# Nanobody variants against a YhbY family RNA-binding protein

The target was the YhbY family RNA-binding protein from Candidatus Bathyarchaeota archaeon.

Target sequence: MRGGQKISDVKGEGPSKKKFRRLSERSASAKPKIWVGKAGLTDEFITQLKKQLKVDKLVKVKVQKSFASVHGMNEITGAAAAATGAYVIDVRGRTFTLYREKDDVSETS

Starting nanobody, numbered sequentially along the chain: QVQLVESGGGLVQAGGSLRLSCAASGLTSRILAMGWFRQAPGKEREFVAAIAWGGTTIYADSVKGRFTISRDNSKNTQYLQMNSLKPEDTAVYYCAALVRLSRGFPGGFWYWGQGTQVTVSS

Backbone model:
Amino acid sequence: MRGGQKISDVKGEGPSKKKFRRLSERSASAKPKIWVGKAGLTDEFITQLKKQLKVDKLVKVKVQKSFASVHGMNEITGAAAAATGAYVIDVRGRTFTLYREKDDVSETS
Amino acid sequence: QVQLVESGGGLVQAGGSLRLSCAASGLTSRILAMGWFRQAPGKEREFVAAIAWGGTTIYADSVKGRFTISRDNSKNTQYLQMNSLKPEDTAVYYCAALVRLSRGFPGGFWYWGQGTQVTVSS
Repeated sequence: MRGGQKISDVKGEGPSKKKFRRLSERSASAKPKIWVGKAGLTDEFITQLKKQLKVDKLVKVKVQKSFASVHGMNEITGAAAAATGAYVIDVRGRTFTLYREKDDVSETS
Repeated sequence: QVQLVESGGGLVQAGGSLRLSCAASGLTSRILAMGWFRQAPGKEREFVAAIAWGGTTIYADSVKGRFTISRDNSKNTQYLQMNSLKPEDTAVYYCAALVRLSRGFPGGFWYWGQGTQVTVSS
């Protein structure tokens, strides 16, 4: 953590262990809201993802099989989380779920 | 439990270049992505660039074509090459790592460095 308040509520930058468990349970029952297609993590996709995170905070993303096969789900998830300043809640099959606490980072992009 | 140390900041004239470095230590085998965020005075911290474990890169629109992120996997060090710098790039630049919390846990939290000042004068 640098100078200001941390984004997380305890030691690291993320939800508490108890909140994380609850978010994981919500993720398991959630339907994908947006999709990564064959073009991948385009600027348009990232913009859409940021908007959805602002509204829903918890967003499940589905990844097209051809894209997931080339890059791997952990890599795709890591890049998307970084671009949106979101925390990773779950990676399951060809889906990943991100969570963004209100007004964290990268709001202006 | 990852520690991040930035270096390479400084003062440079507009149009110039700087190269930032960030070394990660600790449980670096759990890093899913590394990247850079920046915070200018009076503004929110914003995303600059990131590199995922397998090498996929992503950039903020404001830096595309000017900044390049890279990584030396053998040293757990990432670099941000900043070319064609503009006064609006002036900010504290923070190294960040998205780190998996435990074995078998798919999610991750962000760890942050202390920041390094970049000042671009007209």

All structures and binding outcomes here were predicted by computation, and none was measured in an assay.

## 1. Tyrosine in place of Leu32

The predicted effect of tyrosine in place of Leu32, in the binder's CDR1, was a large increase in binding. Leucine had rested only on target Asn74. Tyrosine kept that contact and reached Thr77 and Gly78 on the same helix, plus Val88 and Val91 on a strand, while binder Trp110 picked up target Gly85. The larger ring probably helped by bridging helix and strand. This mutant became the parent sequence.

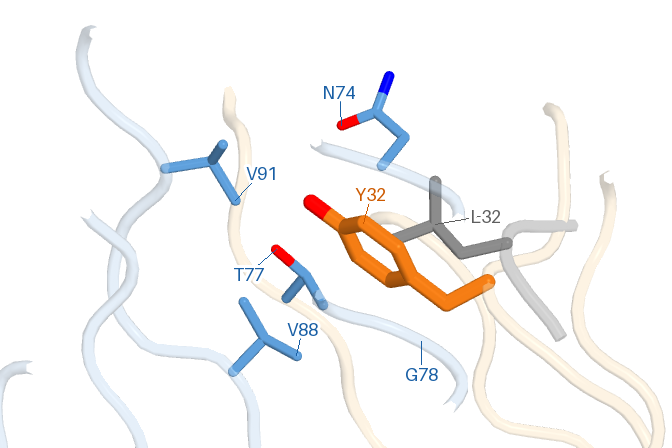
Tyrosine (orange) in place of Leu32 (gray), with target Asn74, Thr77, Gly78, Val88 and Val91 (blue). Only one of the repeated predictions is pictured each time, with dashes for its possible hydrogen bonds; a bond that most other predictions lack is treated as absent in the text.

## 2. Phenylalanine in place of Val99

With phenylalanine in place of Val99 in CDR3, the target was predicted to find the binder a much looser partner. Neither residue made lasting contact with the target, but binder Leu101 lost target Phe20, and binder Trp110 lost target Gly85. The added bulk may have disturbed the loop's shape.

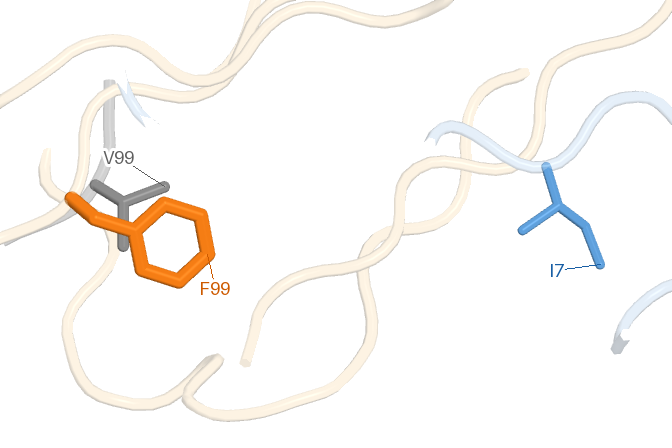
Phenylalanine in place of Val99, with target Ile7.

## 3. Valine in place of Gly54

The mutant with valine in place of Gly54 was modelled to engage the target far less strongly than the parent sequence did. This CDR2 glycine had only grazed target Glu75, and with valine the binder could not be placed reliably. A branched side chain may have restricted the backbone here.

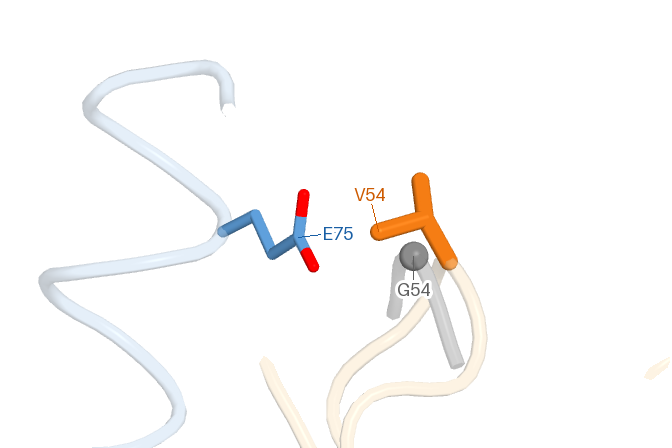
Valine in place of Gly54, with target Glu75.

## 4. Methionine in place of Ala52

For methionine in place of Ala52 in CDR2, predicted affinity improved. Alanine had touched target Glu75 and Ala79, and methionine added Gly78. Glycine leaves a helix surface open, and the flexible, nonpolar chain plausibly filled that space. Binder Ala33, Thr56 and Phe109 gave up packing against target Gly78, Glu75 and Glu13, respectively. Met52 joined Tyr32 in the parent sequence.

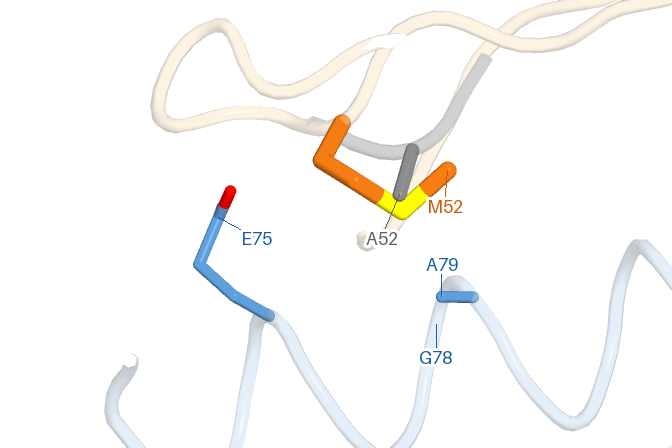
Methionine in place of Ala52, with target Glu75, Gly78 and Ala79.

## 5. Leucine in place of Tyr32

Putting leucine back in place of Tyr32 gave a large decrease in predicted binding. Tyrosine had covered target Asn74, Gly78 and Val88, whereas leucine held nothing consistently. The binder shifted, and although its Leu98 reached target Gly78, it lost hydrogen bonds to target Glu75 and Val88, along with Leu101's contact with target Phe20. Tyrosine appeared to steady the wider interface.

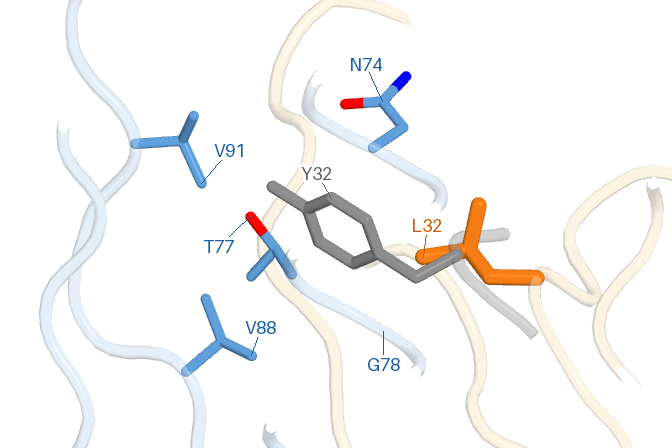
Leucine in place of Tyr32, with target Asn74, Gly78 and Val88.

## 6. Histidine in place of Tyr32

Histidine in place of Tyr32 made the binder a much looser predicted partner. Tyrosine's packing on target Asn74, Gly78 and Val88 gave way to a complex with no dependable arrangement. Histidine's ring was perhaps too small and polar to span that surface.

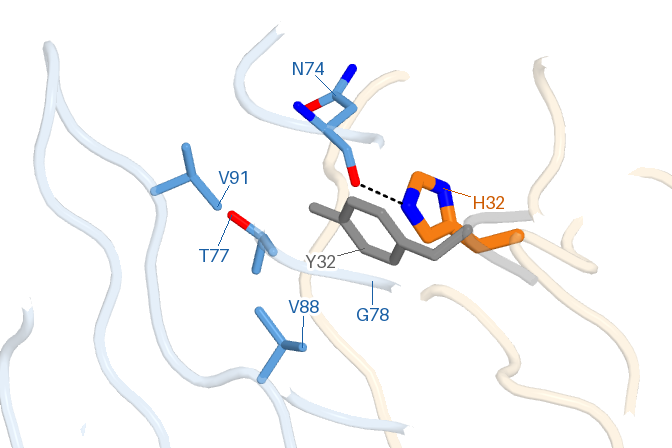
Histidine in place of Tyr32, with target Asn74, Gly78 and Val88.

## 7. Arginine in place of Met52

With arginine in place of Met52, the binder was computed to engage far less strongly than the parent sequence. Methionine had lain across target Glu75, Gly78 and Ala79, but the mutant's placement was uncertain. Although arginine can pair with glutamate, its bulky charged tip probably suited this close-packed patch poorly.

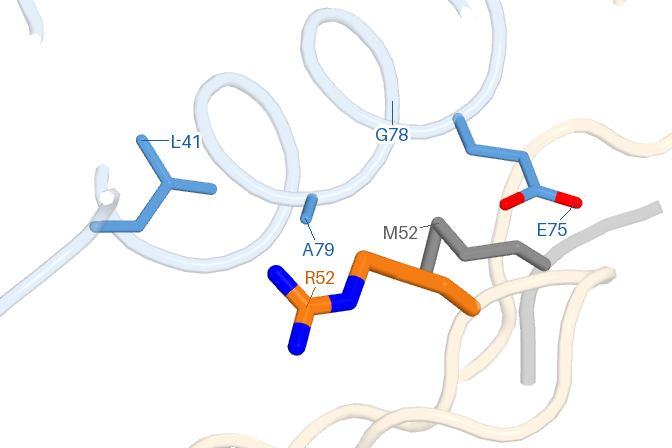
Arginine in place of Met52, with target Leu41, Glu75, Gly78 and Ala79.

## 8. Valine in place of Gly107

For valine in place of Gly107 in CDR3, predicted affinity held about steady. Glycine had brushed target Phe20, Val88 and Ile89. Valine settled against Phe20, but the binder moved, its Leu101 leaving Phe20 and its Phe109 leaving target Pro15. Gains and losses seemed to cancel, and glycine was kept.

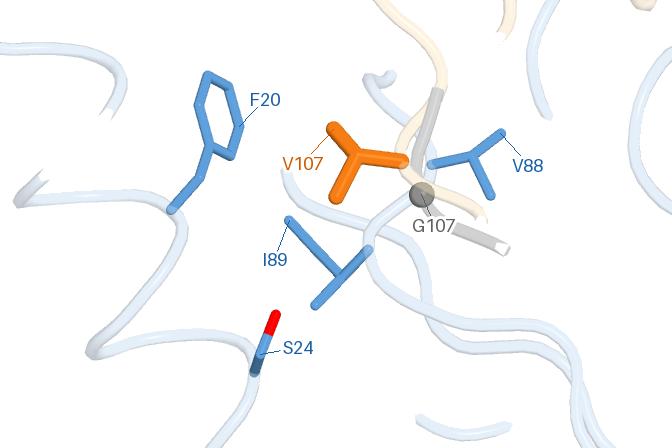
Valine in place of Gly107, with target Phe20, Ser24, Val88 and Ile89.

## 9. Leucine in place of Pro106

The computed effect of leucine in place of Pro106 in CDR3 was a large decrease in binding. Proline had sat against target Asp90 and Val91, and leucine kept only Val91. Binder Trp110 also lost target Tyr87, and binder Trp112 lost its hydrogen bond and packing with target Glu13. Accommodating leucine may have strained the rest of the loop.

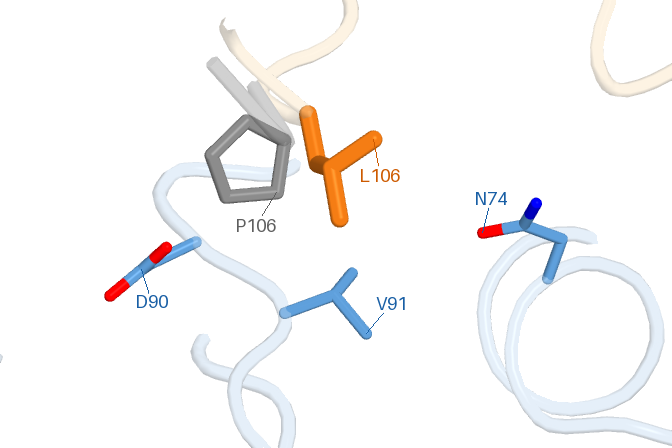
Leucine in place of Pro106, with target Asn74, Asp90 and Val91.

## 10. Isoleucine in place of Trp110

With isoleucine in place of Trp110 in CDR3, the target was expected to find the binder a far looser partner. Tryptophan had pressed against target Ala82 and Tyr87 and hydrogen-bonded to the backbone of Ala86. No trustworthy complex emerged with isoleucine, which lacks both the broad ring and its hydrogen-bond donor.

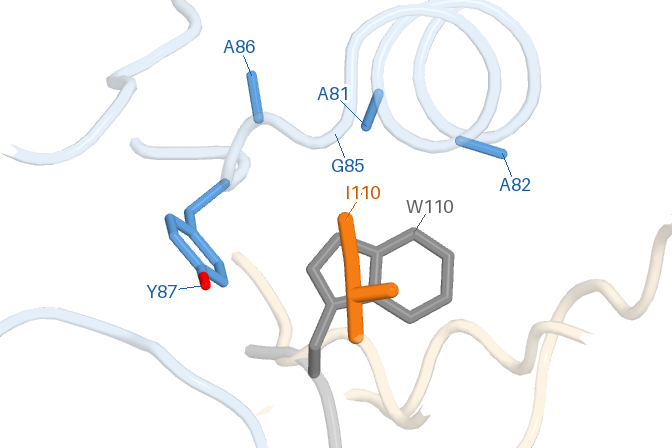
Isoleucine in place of Trp110, with target Ala82, Ala86 and Tyr87.

## 11. Glutamate in place of Pro106

The mutant with glutamate in place of Pro106 was predicted to engage about as strongly as the parent sequence. Glutamate kept proline's contacts with target Asp90 and Val91 despite sharing the aspartate's charge, which suggested that proline's rigid ring was dispensable. The change was not carried forward.

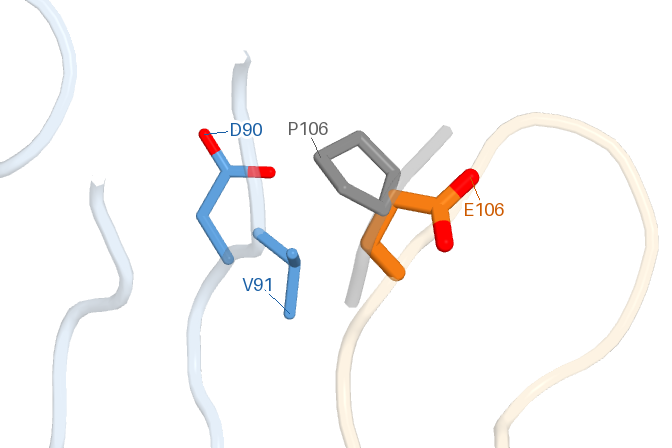
Glutamate in place of Pro106, with target Asp90 and Val91.

## 12. Aspartate in place of Thr56

For aspartate in place of Thr56 in CDR2, predicted affinity declined sharply. Threonine had hydrogen-bonded to target Glu75. Aspartate bonded to target His71 instead and put a negative charge near Glu75. The binder shifted, and its Leu101 lost target Phe20. Repulsion and the lost bond probably outweighed the new one.

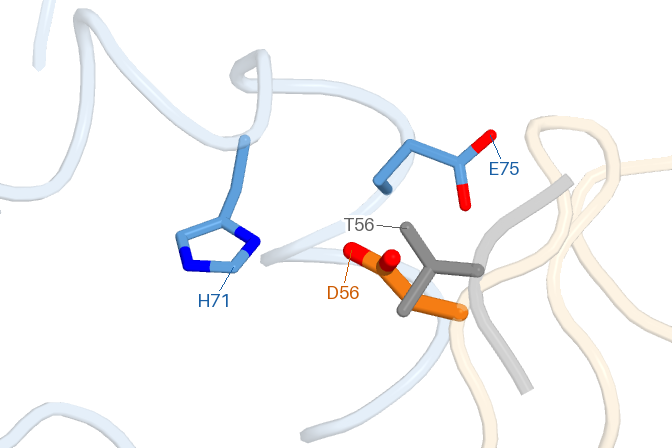
Aspartate in place of Thr56, with target His71 and Glu75.

## 13. Phenylalanine in place of Tyr32

Phenylalanine in place of Tyr32 produced a large decrease in modelled binding. The ring no longer held target Asn74, Gly78 or Val88. The binder slid, making new contacts with target Leu41, Ala81 and Ala82, while its Pro106 and Trp112 lost packing against target Val91 and Glu13. Tyrosine's hydroxyl apparently mattered, though the contacts showed no hydrogen bond to explain why.

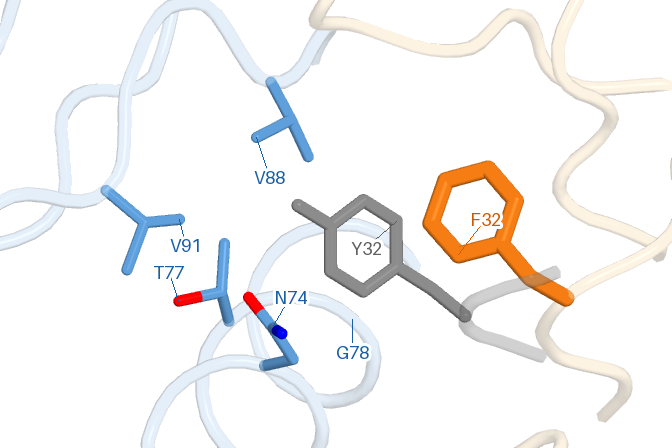
Phenylalanine in place of Tyr32, with target Asn74, Gly78 and Val88.

## 14. Alanine in place of Pro106

Alanine in place of Pro106 left the binder an essentially unchanged partner in the prediction. Like proline and glutamate, it touched both target Asp90 and Val91. Preserving that fit, which leucine had not done, seemed more important than side-chain chemistry. Proline stayed in the parent sequence.

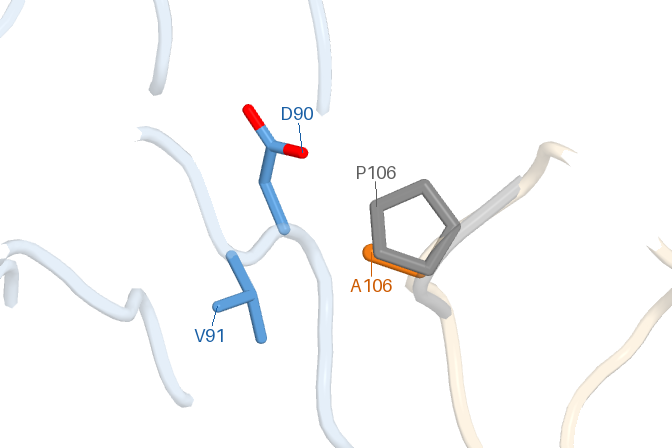
Alanine in place of Pro106, with target Asp90 and Val91.

## 15. Leucine in place of Met52

With leucine in place of Met52, the binder was modelled to engage far less strongly than the parent sequence. Leucine still touched target Glu75, Gly78 and Ala79, but the binder moved and its Trp112 let go of target Glu13. The branched chain may have fitted against the helix only by displacing the binder.

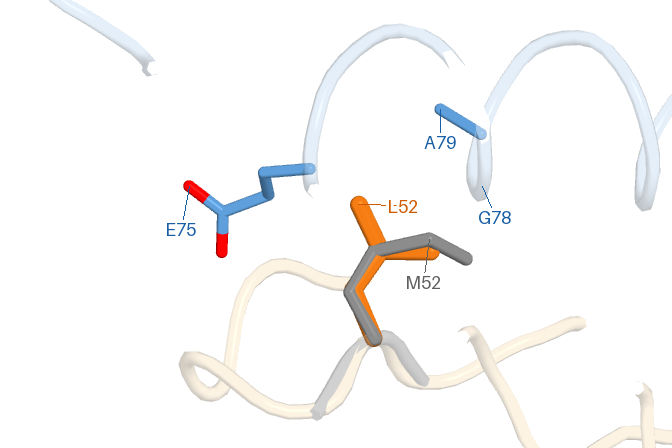
Leucine in place of Met52, with the parent binder overlaid on the new pose beside target Glu75, Gly78 and Ala79.

## 16. Tyrosine in place of Gly54

For tyrosine in place of Gly54, computed affinity declined. The backbone hydrogen bond from this position to target Glu75 survived, the ring packed against that glutamate, and binder Trp53 added a backbone bond to it. These gains did not explain the decline, although the accompanying shift of the binder may have contributed.

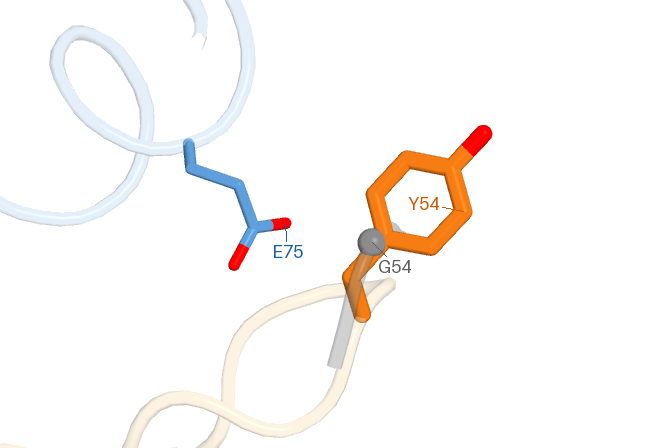
Tyrosine in place of Gly54, with target Glu75.

## 17. Glutamine in place of Met52

The predicted result of glutamine in place of Met52 was a large decrease in binding. Without methionine's packing on target Glu75, Gly78 and Ala79, the binder found no convincing position. Glutamine is similar in length, so its polar amide was the likely problem.

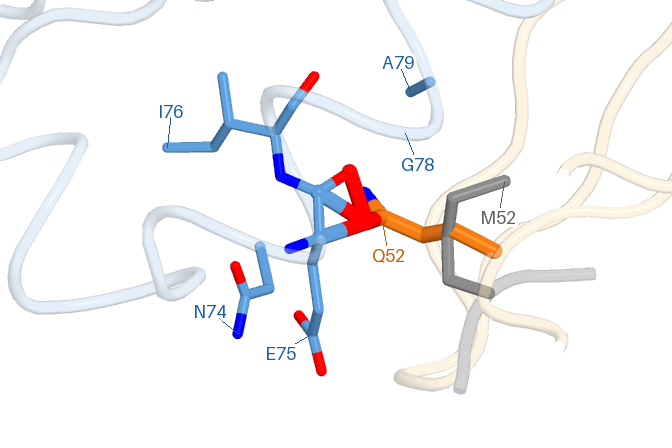
Glutamine in place of Met52, with target Glu75, Gly78 and Ala79.

## 18. Tyrosine in place of Trp110

With tyrosine in place of Trp110, the target was predicted to find the binder a much looser partner. Tyrosine kept none of tryptophan's contacts with target Ala82, Ala86 and Tyr87, and the binder adopted a different orientation. Aromatic character alone seemed insufficient without the indole's shape and NH placement.

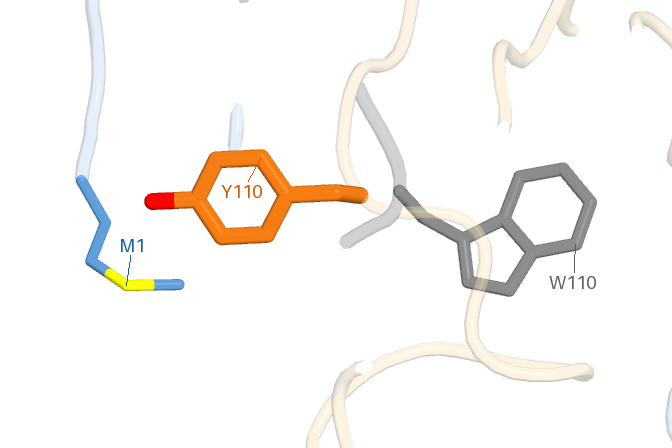
Tyrosine in place of Trp110, with the parent binder overlaid on the new pose and target Met1 shown.

## 19. Proline in place of Phe109

The mutant with proline in place of Phe109 in CDR3 was computed to engage far less strongly than the parent sequence. Phenylalanine had nestled against target Gly14, Pro15 and Phe20, whereas proline touched Tyr87. The binder shifted, and target Val88 lost both its contact with binder Tyr32 and its backbone hydrogen bond with binder Gly108. Removing the aromatic ring and constraining the backbone probably both contributed.

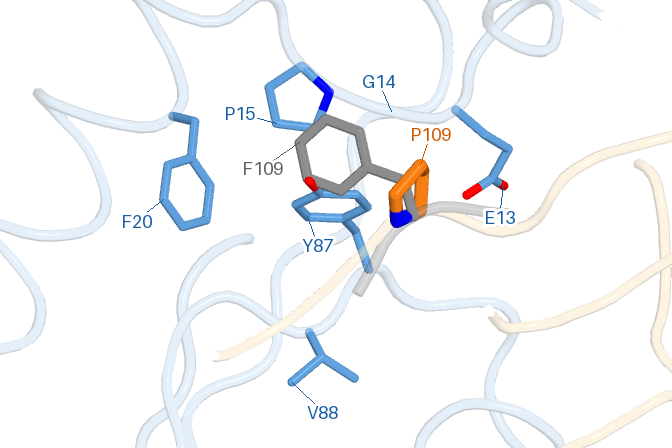
Proline in place of Phe109, with target Gly14, Pro15, Phe20, Tyr87 and Val88.

## What this target wants from a binder

The best design carried tyrosine in place of Leu32 and methionine in place of Ala52. It had a confidently modelled interface and far better predicted binding than the starting nanobody.

Final sequence: QVQLVESGGGLVQAGGSLRLSCAASGLTSRIYAMGWFRQAPGKEREFVAAIMWGGTTIYADSVKGRFTISRDNSKNTQYLQMNSLKPEDTAVYYCAALVRLSRGFPGGFWYWGQGTQVTVSS

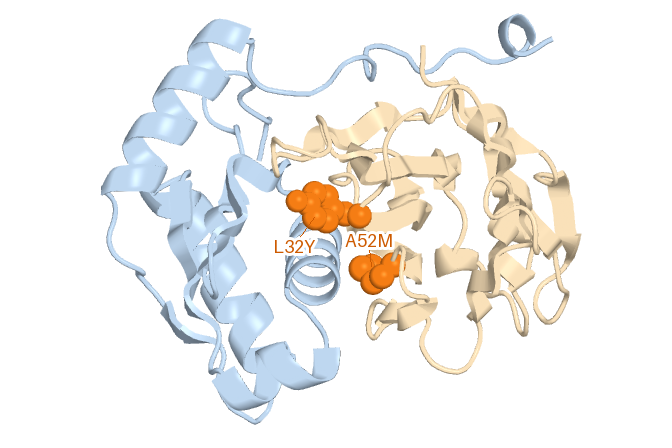
The final complex, with the target pale blue, the binder pale orange and the changed side chains, Tyr32 and Met52, as orange spheres.

The predictions favored close coverage of the target helix around Gly78 and the strand from Tyr87 to Val91. Binder position 32 did best with tyrosine spanning both, and leucine, histidine and phenylalanine all fell well short. Position 52 preferred methionine's long, unbranched, nonpolar chain to the small, branched, polar or charged alternatives tried.

In the binder's CDR3, the predictions favored Trp110 for its packing and its hydrogen bond to target Ala86, Phe109 against target Pro15 and Phe20, and an intact backbone pairing between binder Gly108 and target Val88. Near target Glu75, they favored glycine at binder position 54 and the neutral hydrogen-bond donor threonine at 56.

Binder position 106 tolerated alanine or glutamate, and 107 tolerated valine, without predicted gain. The models argued against added bulk at 54 or 99, leucine at 106, proline at 109 and negative charge at 56.